The target is glutathione peroxidase from Legionella.

Target sequence: MNTKYHSIYEVPVEKMDGSQIDLKPYQNQVMLIVNVASRCGFTPQYAELEALQHDYKEKGFSVLGFPCNQFFHQEPGNHDEIKAFAESCYRVTFPLFAKIDVKGSNQAPLYEYLVKNVKKRPLKFVPWNFTKFLVDTQGNVLKQYLPMASFKKIRQEIESLLPHS

Starting nanobody, numbered sequentially along the chain: QVQLQESGGGLVQPGGSLRLSCTASESILRLFFIGWYRQISGKERELVARIYTAADYTDYSDSVKGRFTITRDNTKNTVYLQMNSLKRGDTAVYYCNAMDPGYPRAREIWGQGTQVTVSS

This is the structural model for those sequences.
Amino acid sequence: MNTKYHSIYEVPVEKMDGSQIDLKPYQNQVMLIVNVASRCGFTPQYAELEALQHDYKEKGFSVLGFPCNQFFHQEPGNHDEIKAFAESCYRVTFPLFAKIDVKGSNQAPLYEYLVKNVKKRPLKFVPWNFTKFLVDTQGNVLKQYLPMASFKKIRQEIESLLPHS
Amino acid sequence: QVQLQESGGGLVQPGGSLRLSCTASESILRLFFIGWYRQISGKERELVARIYTAADYTDYSDSVKGRFTITRDNTKNTVYLQMNSLKRGDTAVYYCNAMDPGYPRAREIWGQGTQVTVSS
Repeated sequence: MNTKYHSIYEVPVEKMDGSQIDLKPYQNQVMLIVNVASRCGFTPQYAELEALQHDYKEKGFSVLGFPCNQFFHQEPGNHDEIKAFAESCYRVTFPLFAKIDVKGSNQAPLYEYLVKNVKKRPLKFVPWNFTKFLVDTQGNVLKQYLPMASFKKIRQEIESLLPHS
Repeated sequence: QVQLQESGGGLVQPGGSLRLSCTASESILRLFFIGWYRQISGKERELVARIYTAADYTDYSDSVKGRFTITRDNTKNTVYLQMNSLKRGDTAVYYCNAMDPGYPRAREIWGQGTQVTVSS
């Protein structure tokens, strides 16, 4: 498998309703791309992710959440159940996309692109739920964060990429 | 609740070798990572070596690279730290450490520690 895409904005993603889009709507925004799960010890990070969304959405930022069941089956629900949980328990307003694979033979094109193109990473793969990728306003995949990475540091790096942070 | 039990510490001369073991009370495949920290007297705990279990990837602190090797035996729920070319500066309490990513909240888990003393 090789990347067929010249930029992250060409990469197809699937919405929870089954419709397919690309990431062109997120051009000129900072993105934090996160694989998520509802039954993980890191699931409380939904609150921190929503805080980032709330604080920075008006300044050109979005969290993009991708449910994934590959890490110890911690996301077994269907799309309605996943969405209901995120909204009711954590008041999530950032986009949640269709459930995908982030590793293995059925790895989603977005995650193949992220892993291949990330400039700074502690690992060469997605090691667990709530791994994060930071993408600048020009679509460069700058950094990977492990699940336990400091949200204070993530926030500082987001602010450094925004024009009025 | 996953529990960790270390063994294998002791007294060894400089240049010598020692192997530490850490046995988990449950499958280590359920853990995000498992490995070793150490606490040198008067200092904070520092990472020695760690295995990220899903990826089978190992990470070492710079101070032990080339001298220490972490391995695992999944059927025994055990990780090992082979320590070669030991120096007096390696004298510390060695702690097995893991991250249990289980619902509802990820928990960092520590063993009781085992003393390694490098002295002539």

Every structure and effect described here is a computational prediction, not a measurement.

## Candidate 1

Problem: What happens when the binder's Leu29, in CDR1, becomes Tyr?

Solution: The substitution is computed to be neutral. Leu29 only grazes target Phe72, whereas Tyr rests against it, but the added aromatic contact brings no clear gain. The starting design remains the parent, the best design so far, from which the next candidate is made.

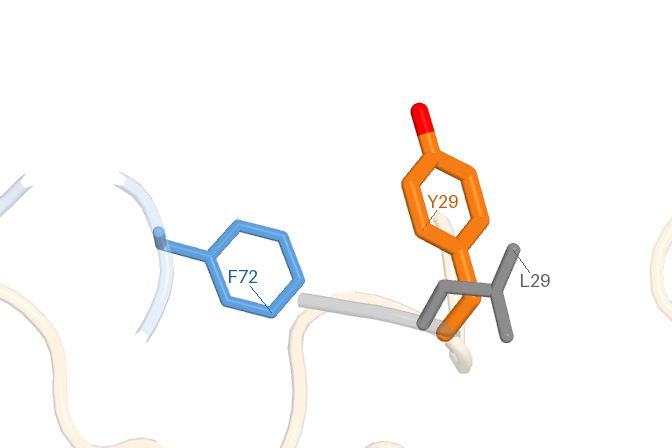
Leu29 to Tyr beside target Phe72, with the old side chain gray, the new one orange and the target blue. Dashes in these pictures mark polar contacts in a single prediction; the text goes by what most predictions agree on, which may be fewer bonds.

## Candidate 2

Problem: How does the binder fare with Met99 to Trp and Gly102 to Ser together in CDR3?

Solution: This pair is computed to be favorable and becomes the parent. Met99 lies against target Phe42; the broader Trp keeps that contact and also reaches target Met148, although binder Phe32 loses contact with Phe42. Position 102 skims target Gly41 before and after. Wider hydrophobic coverage by Trp is a plausible cause, but the pair does not separate the two effects.

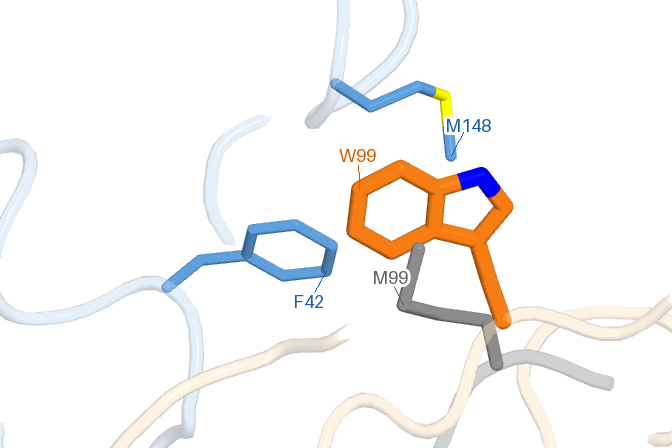
Met99 to Trp, with target Phe42 and Met148.

## Candidate 3

Problem: Tyr103 to Arg puts a positive charge in CDR3. What is the effect?

Solution: The computed effect is neutral, so the parent stays. Both side chains lie against target Arg39 and Cys40, which suggests that the long stem of Arg can stand in for the ring.

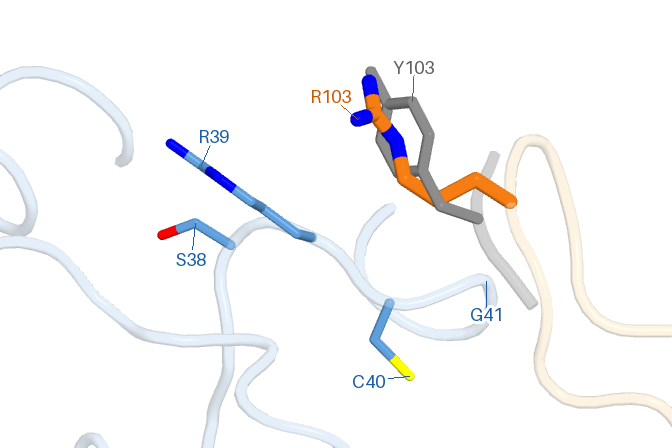
Tyr103 to Arg, with target Ser38, Arg39, Cys40 and Gly41.

## Candidate 4

Problem: What follows from Pro104 to Gly in CDR3?

Solution: It is computed to be strongly unfavorable and is dropped. Pro104 only brushes target Cys40, Gly41 and Pro44, yet with Gly the binder cannot be placed reliably. Such light contacts do not explain the loss. Proline restricts the backbone and glycine frees it, so loop shape may be responsible.

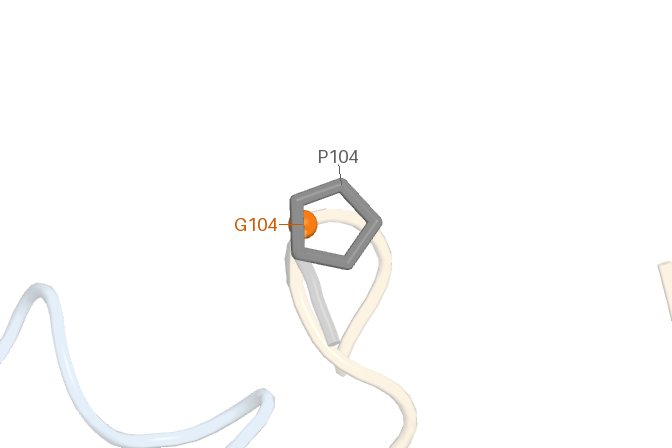
Pro104 to Gly, with no target residue near enough to draw.

## Candidate 5

Problem: Ala106 to Ser adds a hydroxyl in CDR3. How does it compare with the parent?

Solution: Ser is computed to be unfavorable, and Ala stays. Both form a backbone-to-backbone hydrogen bond with target Gly41 and sit against Gly41 and Phe42. The unchanged contacts offer no explanation, though a hydroxyl may be costly to strip of water in this close, largely nonpolar spot.

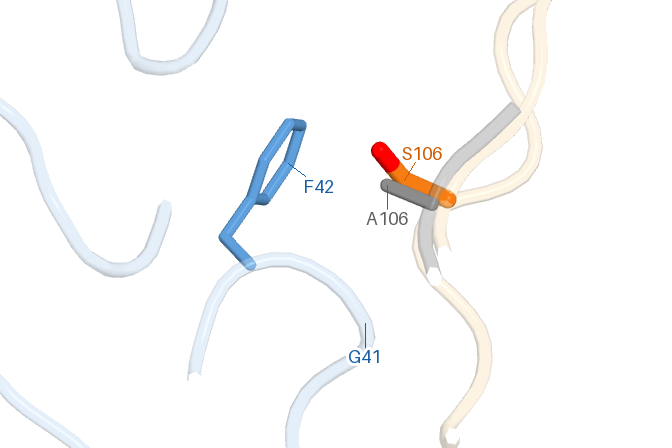
Ala106 to Ser, with target Gly41 and Phe42.

## Candidate 6

Problem: What results from reverting Ser102 to Gly while changing Pro104 to Arg in CDR3?

Solution: Together they are computed to be unfavorable, and neither is kept. Unlike Ser, Gly102 makes backbone hydrogen bonds to target Gly41 and Gln74, while Arg104 stays at the fringe of the interface. Binder Tyr103 trades target Cys40 for Phe72, and binder Ala54 gains target Phe71. The loop appears to rearrange, and its new hydrogen bonds may not repay the loss of proline, though either substitution could contribute.

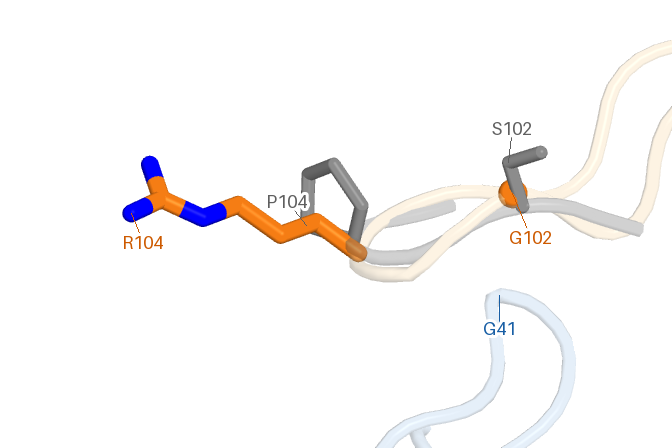
Ser102 to Gly and Pro104 to Arg, with target Gly41.

## Candidate 7

Problem: How does CDR3 respond to an aromatic residue, Pro104 to Tyr?

Solution: The computed result is strongly unfavorable, leaving the parent in place. No dependable binding arrangement emerges, so there are no new contacts to interpret. Since bulky Tyr and tiny Gly both fare badly, proline's backbone constraint seems more important than its size.

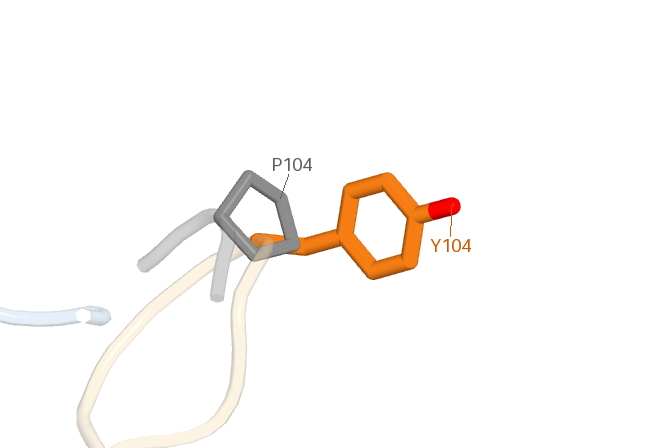
Pro104 to Tyr, with no target residue within drawing range.

## Candidate 8

Problem: What does a small polar residue, Pro104 to Asn, do at the same binder position?

Solution: Asn is computed to be unfavorable, so Pro is retained. Like Pro, it makes only glancing contact with target Gly41 and Pro44. Next to it, binder Tyr103 leaves target Arg39 and Cys40 and gains a backbone hydrogen bond to Gly41, while binder Phe32 picks up target Leu146. This fits the idea that Pro104 positions its neighbors.

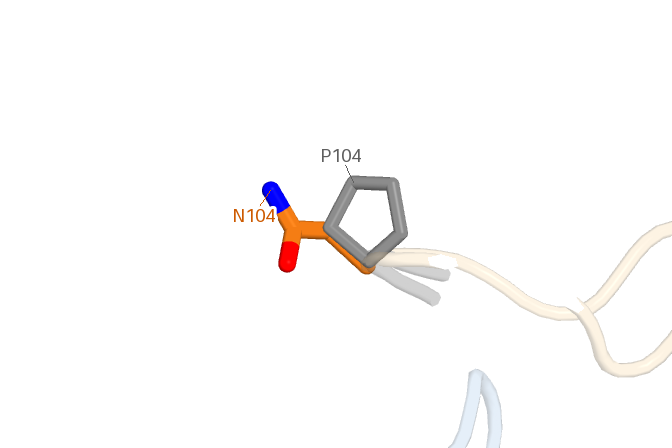
Pro104 to Asn, with no target residue close enough to show.

## Candidate 9

Problem: Elsewhere in CDR3, what is the effect of Pro101 to Tyr?

Solution: This candidate is computed to be strongly unfavorable and is set aside. Pro101 nestles against target Phe42 and Trp128 while its backbone hydrogen-bonds to Gly41. The Tyr variant has no reliable placement, perhaps because its large ring cannot fit where the two backbones meet so closely.

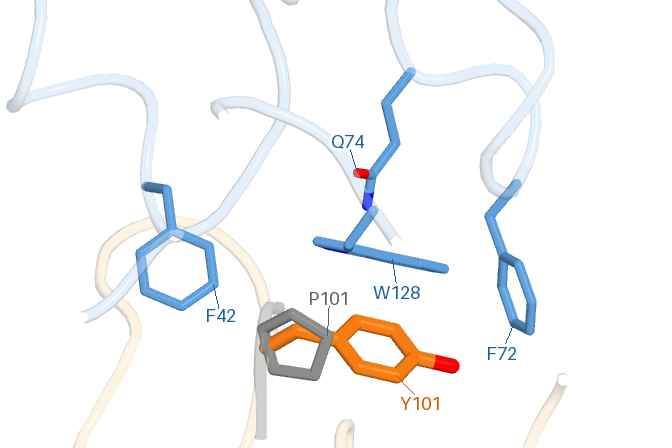
Pro101 to Tyr, with target Phe42, Phe72, Gln74 and Trp128.

## Candidate 10

Problem: Ala55 to Gly removes a methyl group from CDR2. What changes?

Solution: The removal is computed to be neutral and is not carried forward. Ala55 leans on target Phe125, which Gly scarcely reaches, so that small contact seems to contribute little.

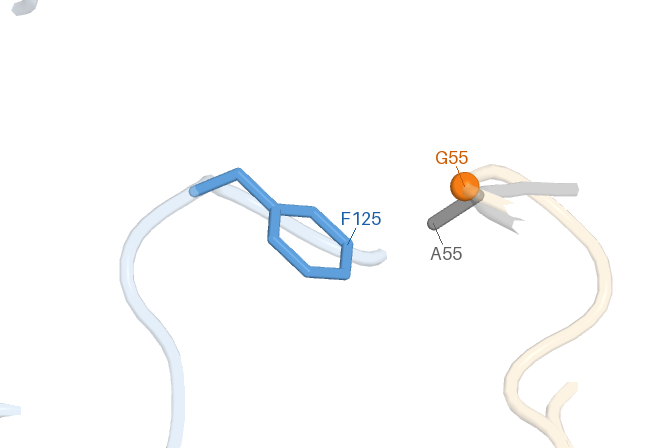
Ala55 to Gly, with target Phe125.

## Candidate 11

Problem: How does Ala106 to Lys in CDR3 fare?

Solution: Lys is computed to be strongly unfavorable, and the parent stands. Ala106 sits close against target Gly41 and Phe42, whereas Lys yields no trustworthy complex. Together with the milder loss for Ser, this suggests a site suited to a small, nonpolar side chain.

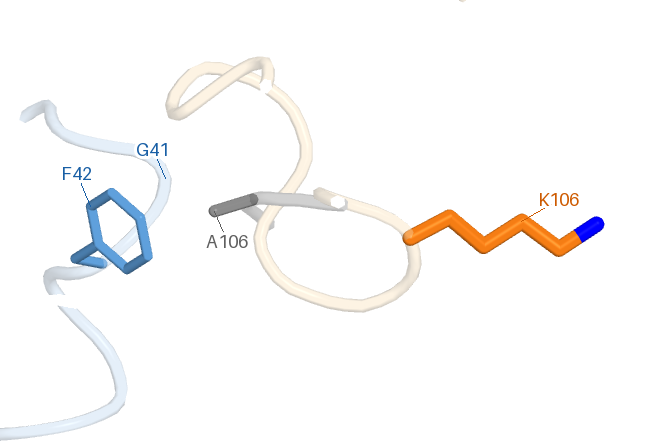
Ala106 to Lys, laid onto the parent's pose, with target Gly41 and Phe42.

## Candidate 12

Problem: What comes of an unbranched side chain in CDR1, Leu29 to Met?

Solution: The exchange is computed to be neutral, and Leu stays. Both residues only graze target Phe72. With Leu, Tyr and Met performing alike, this looks like a tolerant edge position.

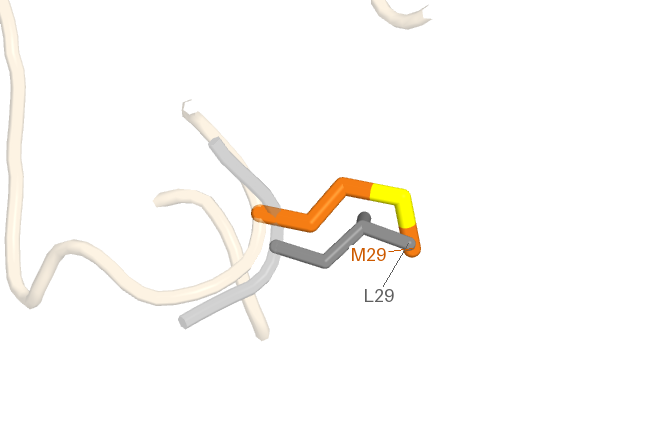
Leu29 to Met, with no target residue near enough to appear.

## Candidate 13

Problem: Trp99 to Leu makes this CDR3 residue smaller but keeps it hydrophobic. What is the outcome?

Solution: It is computed to be strongly unfavorable, so Trp remains. Trp99 spans target Phe42 and Met148, and with Leu the prediction settles on no convincing complex. Hydrophobicity alone is evidently insufficient. Because Met also reaches Phe42 in the starting design, the shorter, branched Leu may lack the necessary reach or shape.

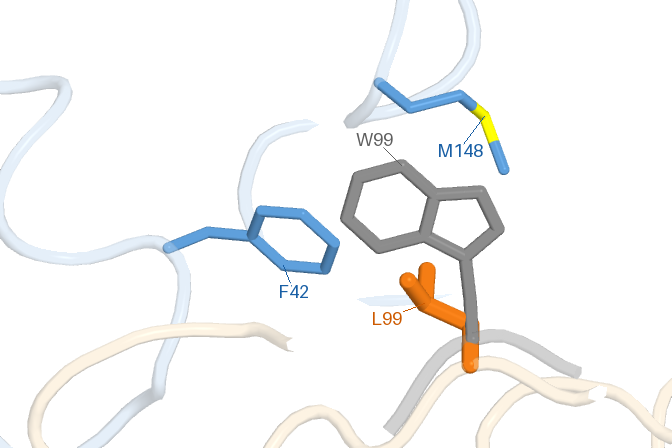
Trp99 to Leu, with target Phe42 and Met148.

## Candidate 14

Problem: Phe32 to Val makes a CDR1 residue smaller but keeps it hydrophobic. How does this one fare?

Solution: Val is computed to be strongly favorable, and this candidate becomes the parent. Phe32 contacts target Pro127, Trp128, Pro147 and Met148, whereas Val sits against Phe42 and Trp128. In CDR2, binder Tyr52 gains target Phe125 and Pro127, and binder Ala54 also gains Pro127. Removing the bulky ring plausibly lets the neighboring loop settle onto this hydrophobic surface.

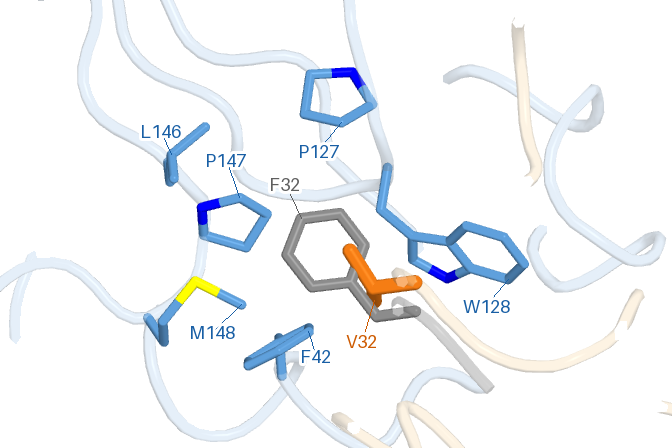
Phe32 to Val, with target Phe42, Pro127, Trp128, Leu146, Pro147 and Met148.

## Candidate 15

Problem: What happens when Ala55 to Trp in CDR2 accompanies Pro101 to Lys in CDR3?

Solution: The combination is computed to be strongly unfavorable and is discarded. In the parent, Ala55 meets target Phe125, and Pro101 lies against target Phe42 and Trp128 with backbone hydrogen bonds to Gly41 and Gln74. The variant cannot be positioned with confidence. Crowding at either site, or a buried charge at 101, could be the cause.

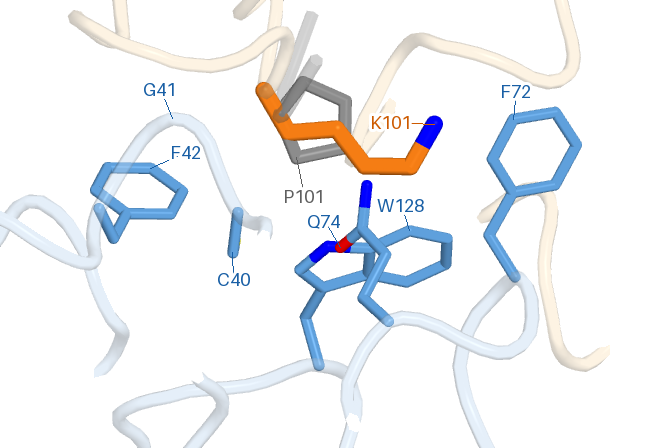
Pro101 to Lys, with target Cys40, Gly41, Phe42, Phe72, Gln74 and Trp128.

## Candidate 16

Problem: How does Pro101 to Thr in CDR3 compare with the parent?

Solution: Thr is computed to be favorable and is carried into the new parent. It keeps the backbone hydrogen bonds to target Gly41 and Gln74 and the contact with Trp128, gives up Phe42, and adds a side-chain hydrogen bond to Gln74. Binder Leu29 gains target Phe72, binder Ala54 moves from target Pro127 to Trp128, and binder Tyr57 loses target Leu123. Unlike Tyr, Thr is probably compact enough to fit, and its hydroxyl finds a partner.

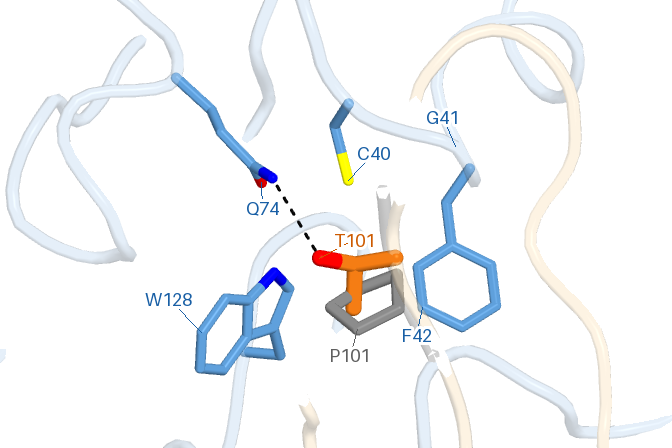
Pro101 to Thr, with target Cys40, Gly41, Phe42, Gln74 and Trp128.

## Candidate 17

Problem: What is the joint effect of Phe33 to Arg in CDR1 and Tyr57 to Thr in CDR2?

Solution: The two are computed to be strongly unfavorable, and the parent is kept. Phe33 only brushes target Met148 and Tyr57 rests on target Phe125, while the variant gives no reliable complex. Thr may forfeit the aromatic contact, or Arg may disturb the binder's own packing, but neither effect is isolated.

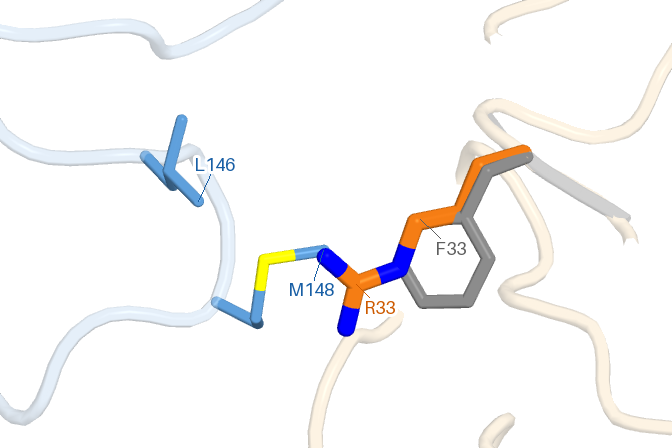
Phe33 to Arg, laid onto the parent's pose, with target Leu146 and Met148.

## What this target wants

The best design is candidate 16, which carries Phe32 to Val, Met99 to Trp, Pro101 to Thr and Gly102 to Ser. Relative to the start, this set is computed to be strongly favorable, with a confidently predicted interface.

Final sequence: QVQLQESGGGLVQPGGSLRLSCTASESILRLVFIGWYRQISGKERELVARIYTAADYTDYSDSVKGRFTITRDNTKNTVYLQMNSLKRGDTAVYYCNAWDTSYPRAREIWGQGTQVTVSS

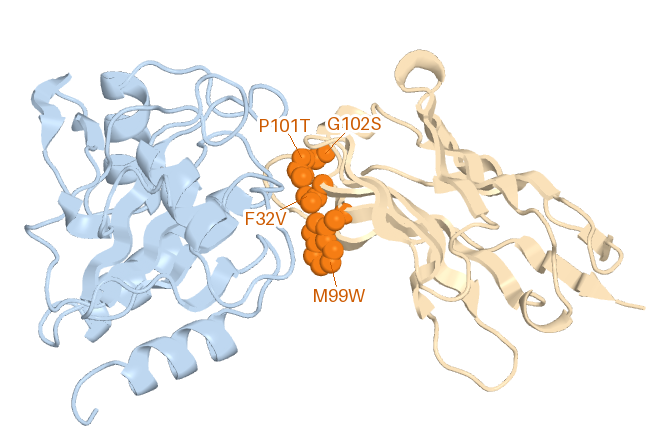
The final complex, with the target pale blue, the binder pale orange and the side chains that differ from the start as orange spheres.

The predictions favor hydrophobic side chains of matched size over target Phe42, Trp128 and Met148: a small Val at binder position 32 and a broad Trp at 99. Around this center, binder Tyr52, Ala54, Ala55 and Tyr57 cover the target loop from Leu123 to Trp128, while binder Ser27, Leu29 and Arg30 meet target Phe72.

In CDR3, they favor backbone hydrogen bonds to target Gly41 from a compact Thr101, which also bonds to target Gln74, and from a small, nonpolar Ala106. Pro104 outperforms every replacement tried, probably by shaping the loop between them.

Binder positions 29, 55 and 103 tolerate the single substitutions tried without gaining from them. The predictions argue against replacing Pro104, placing a bulky residue at 101, making 106 larger or polar, using Leu at 99, or exchanging the rings at 33 and 57 together for polar side chains.